The target was a bacterial MIP18 family-like domain-containing protein: MGVESDEQYRQGTGRMTDQVQNREESLREALRVVIDPEIGMNVVELGLIRGIEIHEDRAHITMIMTTPFCPYAPQLLEQVRRTAQEFLNLPTTIEMGLEMWDPSMMEDGAADDWGLF

The starting binder was a nanobody, numbered here sequentially along its chain: EVQLLESGGGEVQPGGSLRLSCAASGFTFSNSIMSWYRQAPGKQREWVSTIFSSGVTSYAESVKGRFTISRDNAKNTLYLQMSSLRAEDTAVYYCAKVELIPSSEGPNIQKYWGQGTLVTVKP

Here is the predicted structure of the unmutated complex.
Amino acid sequence: MGVESDEQYRQGTGRMTDQVQNREESLREALRVVIDPEIGMNVVELGLIRGIEIHEDRAHITMIMTTPFCPYAPQLLEQVRRTAQEFLNLPTTIEMGLEMWDPSMMEDGAADDWGLF
Amino acid sequence: EVQLLESGGGEVQPGGSLRLSCAASGFTFSNSIMSWYRQAPGKQREWVSTIFSSGVTSYAESVKGRFTISRDNAKNTLYLQMSSLRAEDTAVYYCAKVELIPSSEGPNIQKYWGQGTLVTVKP
Repeated sequence: MGVESDEQYRQGTGRMTDQVQNREESLREALRVVIDPEIGMNVVELGLIRGIEIHEDRAHITMIMTTPFCPYAPQLLEQVRRTAQEFLNLPTTIEMGLEMWDPSMMEDGAADDWGLF
Repeated sequence: EVQLLESGGGEVQPGGSLRLSCAASGFTFSNSIMSWYRQAPGKQREWVSTIFSSGVTSYAESVKGRFTISRDNAKNTLYLQMSSLRAEDTAVYYCAKVELIPSSEGPNIQKYWGQGTLVTVKP
């Protein structure tokens, strides 16, 4: 890893960092195909994807549900896991996070479209 | 109180078409999120389609390209145009109003349901 040189180090680090950020951003876009059947909105715009960890040999996703004890939770979790695994071509695991979902977690503009009140 | 009344169900041949309607009252329809669900005998109620107050729509993969959700805010009516119907589309179809109710202990999704209308696609 030499300082060889600042430019080479910066370029390598920058490309690797950009590729990881691009993969995470691209994964979020790919996950928009997964629809939460409690509402009919995708899991990304609802803010249900709380964590994405992409490593060289695996990935891990943390996700929450819009309601406690959601009857669709096992299927939705597996759909997200498989979608991510196919997109990344990496073994992917998923866990349900501990946060309670709140409408403020939605992407900007989505709540206005809902007519929430 | 929220009231939803579905109509337009019936028997149809495979490949046929039906239009379902849902008359709504008791709330400001134009600001609401409206959905269709369906339930075949012995199966879990499944989401079909949603239309938002903005007019944006979403569909379950199994019905994309065959079903069209729409709304007429002047008539407080939700529609589902179904075409290219298949035997697996046989179900009771439910109109639903979907509402988020924020609370200090976490938001809940509240759904208000109609009585349902039966669609039978003959084998």

All structures and binding changes described here were predicted by a model, not measured.

The first candidate combined I33F in the binder's CDR1 with L100G and K111R in CDR3, and the predicted effect was strongly negative. In the starting design, L100 lay against target I39, W101 and L116, K111 formed a salt bridge with target E38, and I33 had no stable contact. The variant could not be placed reliably on the target. Stripping the hydrophobic side chain from position 100 was a plausible cause, though the edits were not separated. The starting design remained the template, the best design so far and the base for further edits.

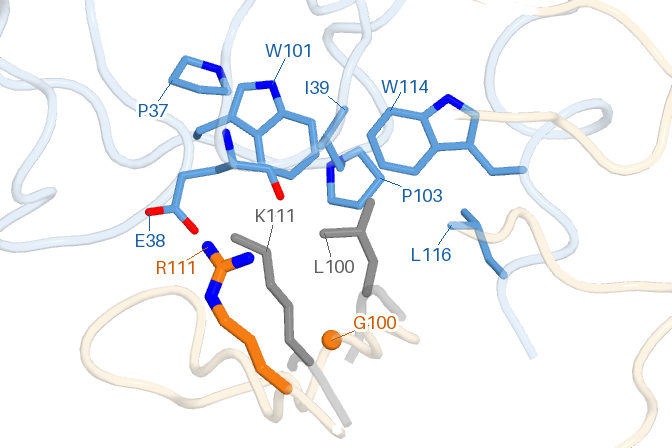
L100G and K111R are overlaid on the template's pose near target E38, I39, W101 and L116, with old side chains gray, new ones orange and target residues blue. These views use one predicted model apiece and draw its polar contacts as dashes; the text goes by what most predictions agree on, which may be fewer bonds.

Pairing S32Y in CDR1 with S53H in CDR2 also had a strongly negative predicted effect. Binder S32 had made no lasting contact, and S53 had only grazed target W114 and G115. Both edits replaced a small side chain with a ring, but the modelled complex was too uncertain to show what went wrong.

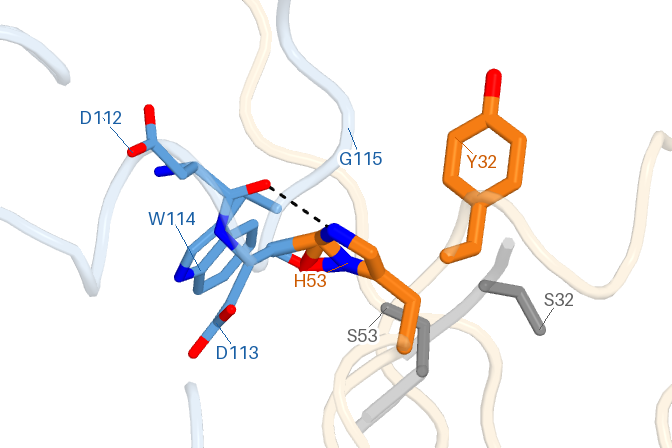
S53H and S32Y are shown with target D112, D113, W114 and G115.

For S35D in CDR1, S58T in CDR2 and K111T in CDR3, the predicted effect was negative by a wide margin. Binder S35 had sat at the edge of target I39, while S58 had hydrogen-bonded to the backbone of target G40. No dependable pose emerged. Threonine could not replace the charge that K111 offered target E38, and an aspartate near hydrophobic I39 may have added a penalty.

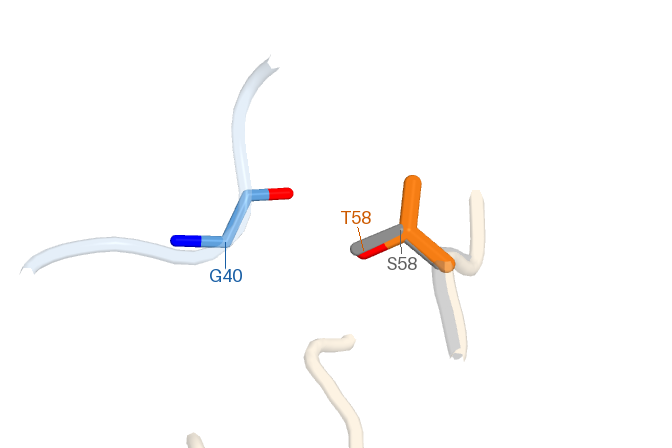
S58T is overlaid on the template's pose beside target G40.

The next candidate carried N31F and S35R in CDR1 with S53R in CDR2, and its predicted effect was strongly negative. Binder N31 had no regular partner, and the serines had touched the target only lightly, so lost contacts offered little explanation. The variant had no reliable placement. Like the previous candidate it put a charge at position 35, near target I39, which made that edit a suspect without isolating it.

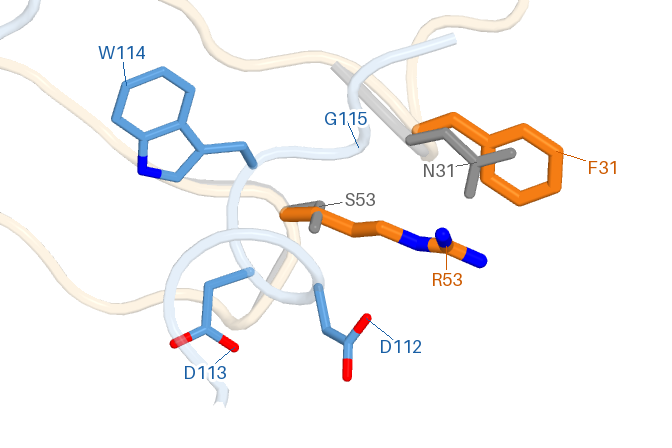
S53R and N31F are superimposed on the template's pose with target D112 through G115.

Together, I33Y, S53N and L100P, one edit in each CDR, produced a large negative predicted effect. Again the model could not settle on a complex. Of the original binder residues, only L100 had been well engaged, against target I39, W101 and L116. Proline has less reach than leucine and restricts the backbone, so it may have disturbed CDR3, although the larger ring at position 33 could also have mattered.

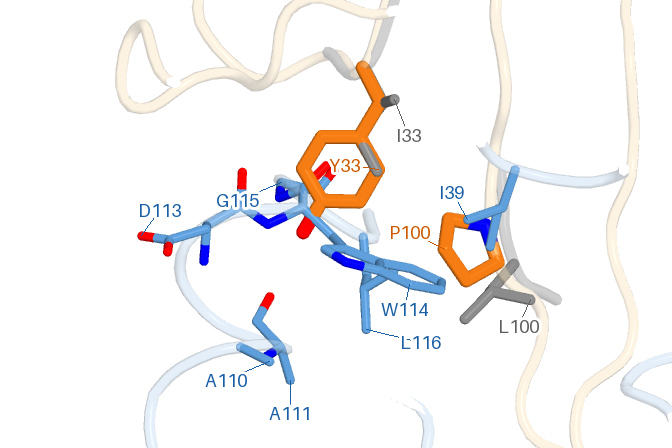
L100P and I33Y are laid onto the template's pose near target I39, W114 and L116.

V56R, alone in CDR2, had a positive predicted effect. Valine had made no consistent contact, whereas arginine formed a salt bridge with target E45 and rested against target W114. Its length and positive charge appeared to suit a site with an acid beside an aromatic ring. Elsewhere, binder P107 lost contact with target W101, and binder I109 with target E38, but the balance was favorable. This candidate became the template.

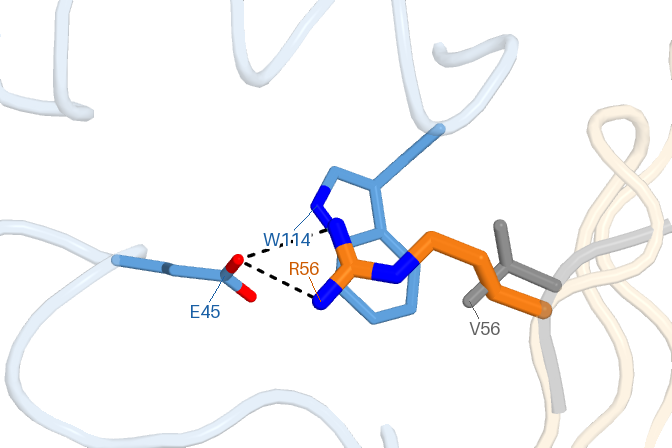
V56R is shown with target E45 and W114.

Combining the reversion R56V with P102K and N108Y in CDR3 gave a negative predicted effect. Valine still touched target W114, but the salt bridge to E45 was gone. Binder position 102 stayed out of contact, Y108 only brushed target T67, and binder K111 no longer lay closely against target E38. The result fitted the idea that the charge at position 56 was useful, and the template kept its arginine.

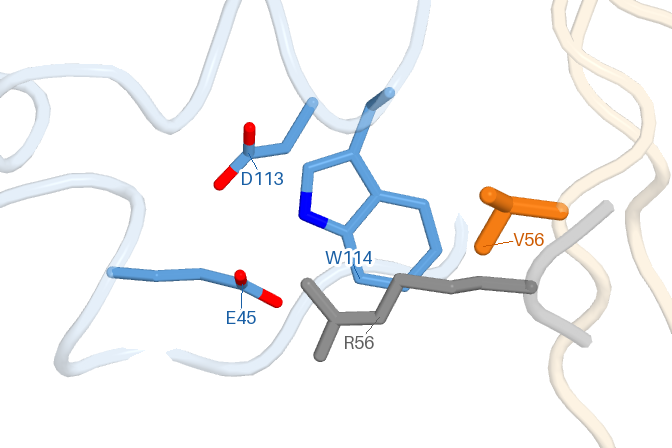
R56V appears beside target E45, D113 and W114.

With S53N in CDR2 and K111S in CDR3, the predicted effect was negative. In the template, binder S53 hydrogen-bonded to the backbone of target G115. Asparagine instead bonded to the backbone of target W114, with a main-chain hydrogen bond to D113, and binder I109 also reached W114. Serine at 111, however, gave up the lysine's salt bridge, backbone hydrogen bond and close fit with target E38. That loss probably outweighed the new contacts.

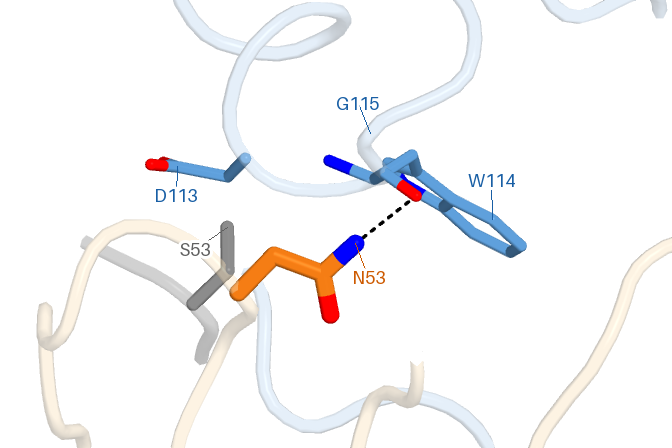
S53N is shown next to target D113, W114 and G115.

The single edit R56Y had a strongly negative predicted effect. Tyrosine held neither the salt bridge to target E45 nor the contact with W114, and it found no steady partner in their place. An aromatic ring might seem a natural neighbor for tryptophan, but this position appeared to need a flexible, positively charged side chain.

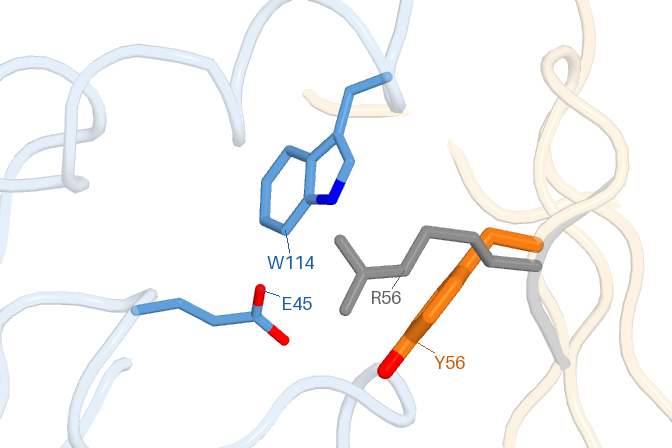
R56Y is drawn with target E45 and W114.

When R56E was joined by V98E and N108Y in CDR3, the predicted effect was again strongly negative. No trustworthy pose was obtained, so any explanation rested on the template. There, glutamate at 56 would have faced the like charge of target E45, and glutamate at 98 would have replaced a valine lightly touching hydrophobic target I39. Either could have been costly, while binder N108 had no stable contact to lose.

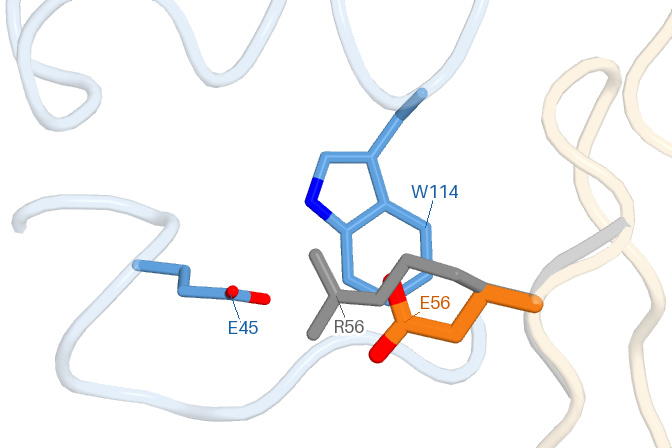
R56E is overlaid on the template's pose near target E45 and W114.

On its own, N108S in CDR3 had an essentially neutral predicted effect. Neither asparagine nor serine engaged the target consistently. The neighboring binder residue I109 lost its contact with target T67 at no evident cost, suggesting that this contact was dispensable. The edit was not carried forward.

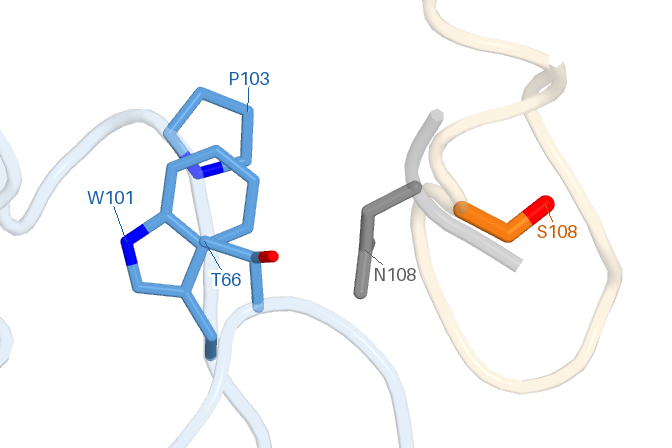
N108S is shown with target T66, W101 and P103.

A candidate with F52V, S53H and R56V, all in CDR2, showed a large negative predicted effect. Binder F52 had covered target G40, M41 and W114, whereas the smaller valine met M41 and D113. Histidine at 53 exchanged the serine's bond to target G115 for hydrogen bonds to the backbones of D112 and D113, and valine at 56 had no lasting contact. The new hydrogen bonds apparently could not make up for losing both the aromatic ring and the salt bridge to target E45.

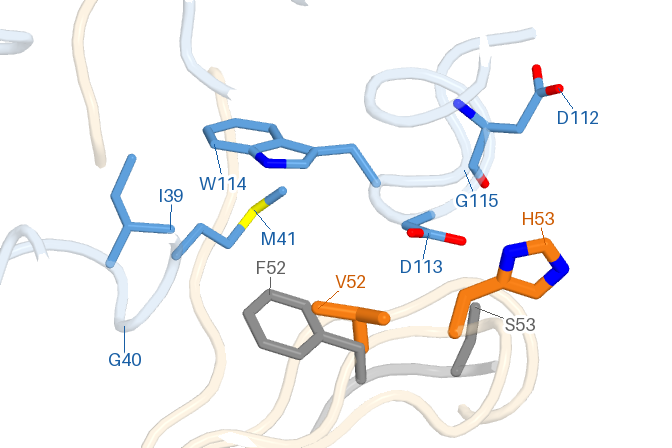
S53H and F52V appear among target G40, M41, D112, D113 and W114.

The predicted effect of S53R in CDR2 with P107Y in CDR3 was positive. In place of the serine's bond to target G115, arginine hydrogen-bonded to the backbone of D112 and lay along D113 and G115. Tyrosine at 107 leaned on target P103, where the template's proline had no steady contact. Binder S54 gained a backbone hydrogen bond with target D113 and binder V98 met target W114, while I109 drew away from target T67 and K111 fitted less closely against target E38.

Arginine plausibly suited this acidic stretch, and aromatic rings often sit well against proline, but neither edit could be credited alone. Both entered the template. S53R had also been in an earlier, much poorer candidate, a reminder that a group's result need not apply to each of its edits.

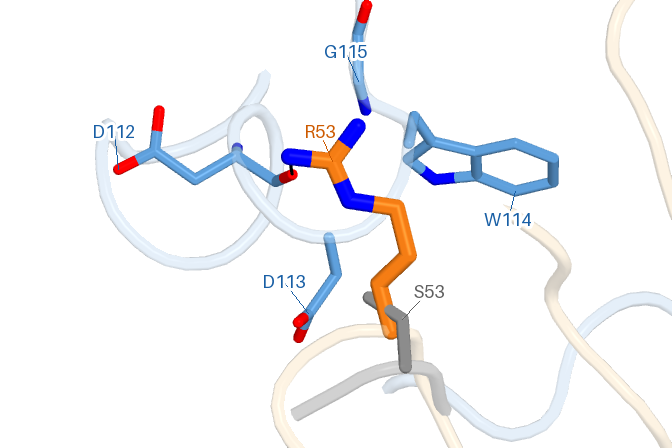
S53R is shown alongside target D112, D113, W114 and G115.

Next came I33V, S58T and L100I, one in each CDR, with a positive predicted effect. Binder I33 had by now come to touch target D113 and W114, and valine kept only W114. Threonine at 58 preserved the hydrogen bond to the backbone of target G40. Isoleucine at 100 retained target W101 and W114 while trading P103 and L116 for I39.

Around these edits, binder F52 gained contact with target W114, and binder Y107 with target D102. Hydrogen bonds were lost from binder T50, R53 and S54 to target I39, D112 and D113, respectively. A better hydrophobic fit around I39 and W114 may have outweighed those losses, though no single edit was shown to be responsible. All three were carried into the new template.

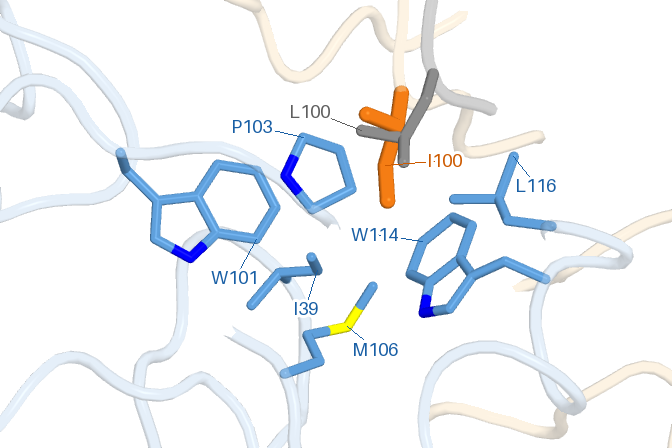
L100I is drawn among target I39, W101, P103, W114 and L116.

V33W in CDR1 was strongly negative in its predicted effect. Tryptophan kept the contact with target W114 and even added a hydrogen bond to the backbone of I39. However, binder F52 and V98 both lost target W114, and binder I100 lost target I39. The bulky ring seemed to make its own contacts by displacing its neighbors, so the template retained valine.

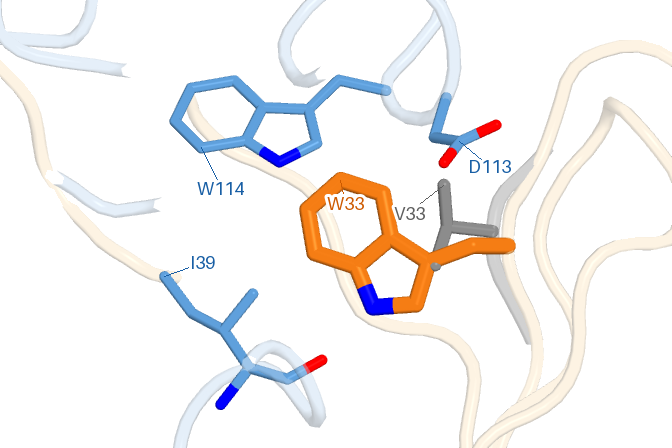
V33W is shown with target I39, D113 and W114.

Two CDR3 edits, I100N and G106I, together had a negative predicted effect. Asparagine at 100 stayed against target W114 but let go of I39 and W101. Isoleucine at 106 settled against target P68 and M100, where glycine had only skimmed M100. Binder T50 and S54 regained their hydrogen bonds, and binder I109 gained target W114 as F52 lost it. The likeliest reading was that a polar residue in the hydrophobic patch cost more than the added contacts returned.

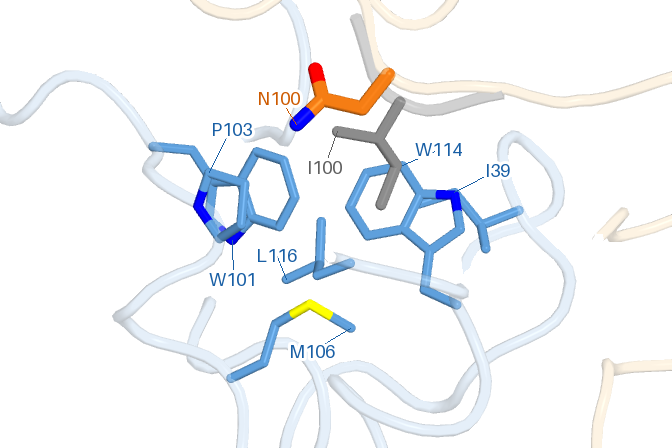
I100N appears with target I39, W101 and W114.

For I100M with K111L, also in CDR3, the predicted effect came out negative. Methionine spread across target W101, P103, M106, W114 and L116 but left I39. Leucine at 111 made only glancing contact with target E38, without the lysine's salt bridge or hydrogen bond. Binder Y37 and T50 gained hydrogen bonds to the target backbone and T58 fitted against target G40, while I109 lost target T66. As with K111S, removing the charge was a likely cause, although a cost from methionine could not be excluded.

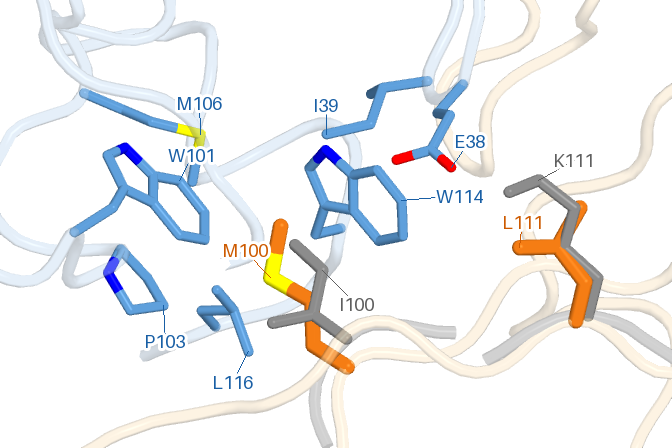
I100M and K111L are shown with target E38, I39, W101, M106 and W114.

R53N in CDR2 was about neutral in its predicted effect. Asparagine kept the main-chain hydrogen bond with target D113 and the contact with W114, losing only the arginine's close fit along D113 and G115. In this template, then, the backbone at position 53 seemed to matter more than its charge. The template was left unchanged.

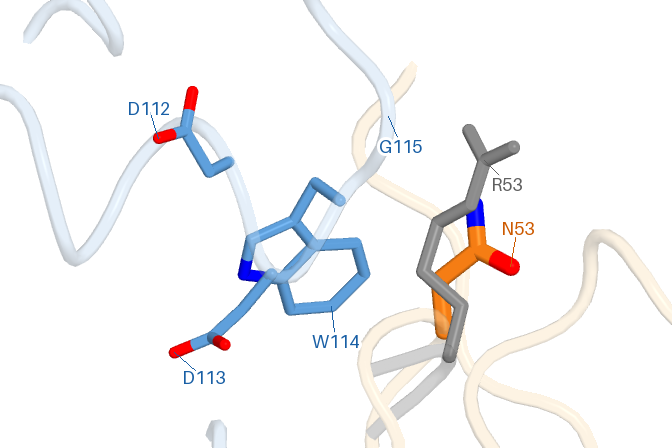
R53N is drawn beside target D112, D113, W114 and G115.

Making F52W and R56W together in CDR2 led to a strongly negative predicted effect. Tryptophan at 52 kept target M41, D113 and W114 and added I39. Tryptophan at 56 only brushed target M41, E45 and D113, where arginine had formed salt bridges with both acids. Binder I100 lost target I39, binder I109 lost target T66, and the hydrogen bond from binder Y37 moved from target P37 to E38. The missing salt bridges were the probable main cause, in line with R56Y, though crowding by W52 may have contributed.

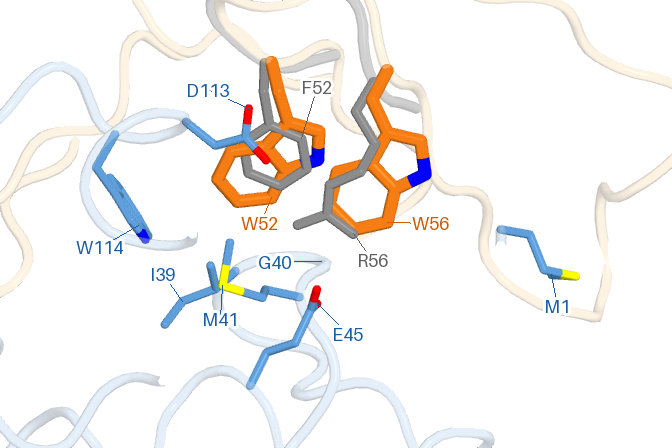
F52W and R56W are shown among target I39, M41, E45, D113 and W114.

The best design overall carried I33V, S53R, V56R, S58T, L100I and P107Y. Its interface was modelled with confidence, and the predicted effect relative to the start was strongly positive.

Its sequence was: EVQLLESGGGEVQPGGSLRLSCAASGFTFSNSVMSWYRQAPGKQREWVSTIFRSGRTTYAESVKGRFTISRDNAKNTLYLQMSSLRAEDTAVYYCAKVEIIPSSEGYNIQKYWGQGTLVTVKP

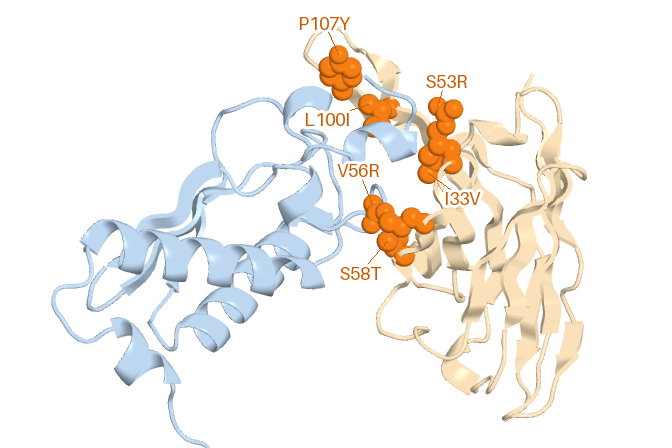
The whole final complex is shown with the target pale blue, the binder pale orange and the side chains that differ from the start as orange spheres.

The predictions favored a binder that met the target's acids with long, positively charged side chains. The clearest case was arginine at 56, which paired with target E45 and D113 and was supported by single edits. Lysine at 111, paired with target E38, also looked important, although it was only ever changed alongside other residues.

For the hydrophobic surface formed by target I39, M41, W101 and W114, the predictions favored fit over bulk: valine at binder positions 33 and 98, phenylalanine at 52 and isoleucine at 100, with tyrosine at 107 lying over target W101 to P103. Position 53 accepted arginine or asparagine while its backbone bonded to target D113, and serine or threonine at 58 could bond to the backbone of target G40. The unedited framework contributed at both start and finish, with Y37 bonded to target P37, R45 to target Y72, and W47 against target I35, P37 and G40.

The predictions argued against an aromatic residue at binder position 56 and tryptophan at 33. Less certainly, because the edits came in groups, they disfavored removing the charge at 111, shrinking F52, placing glycine, proline or a polar residue at 100, introducing acids at 56 or 98, and putting a charge at 35, beside target I39.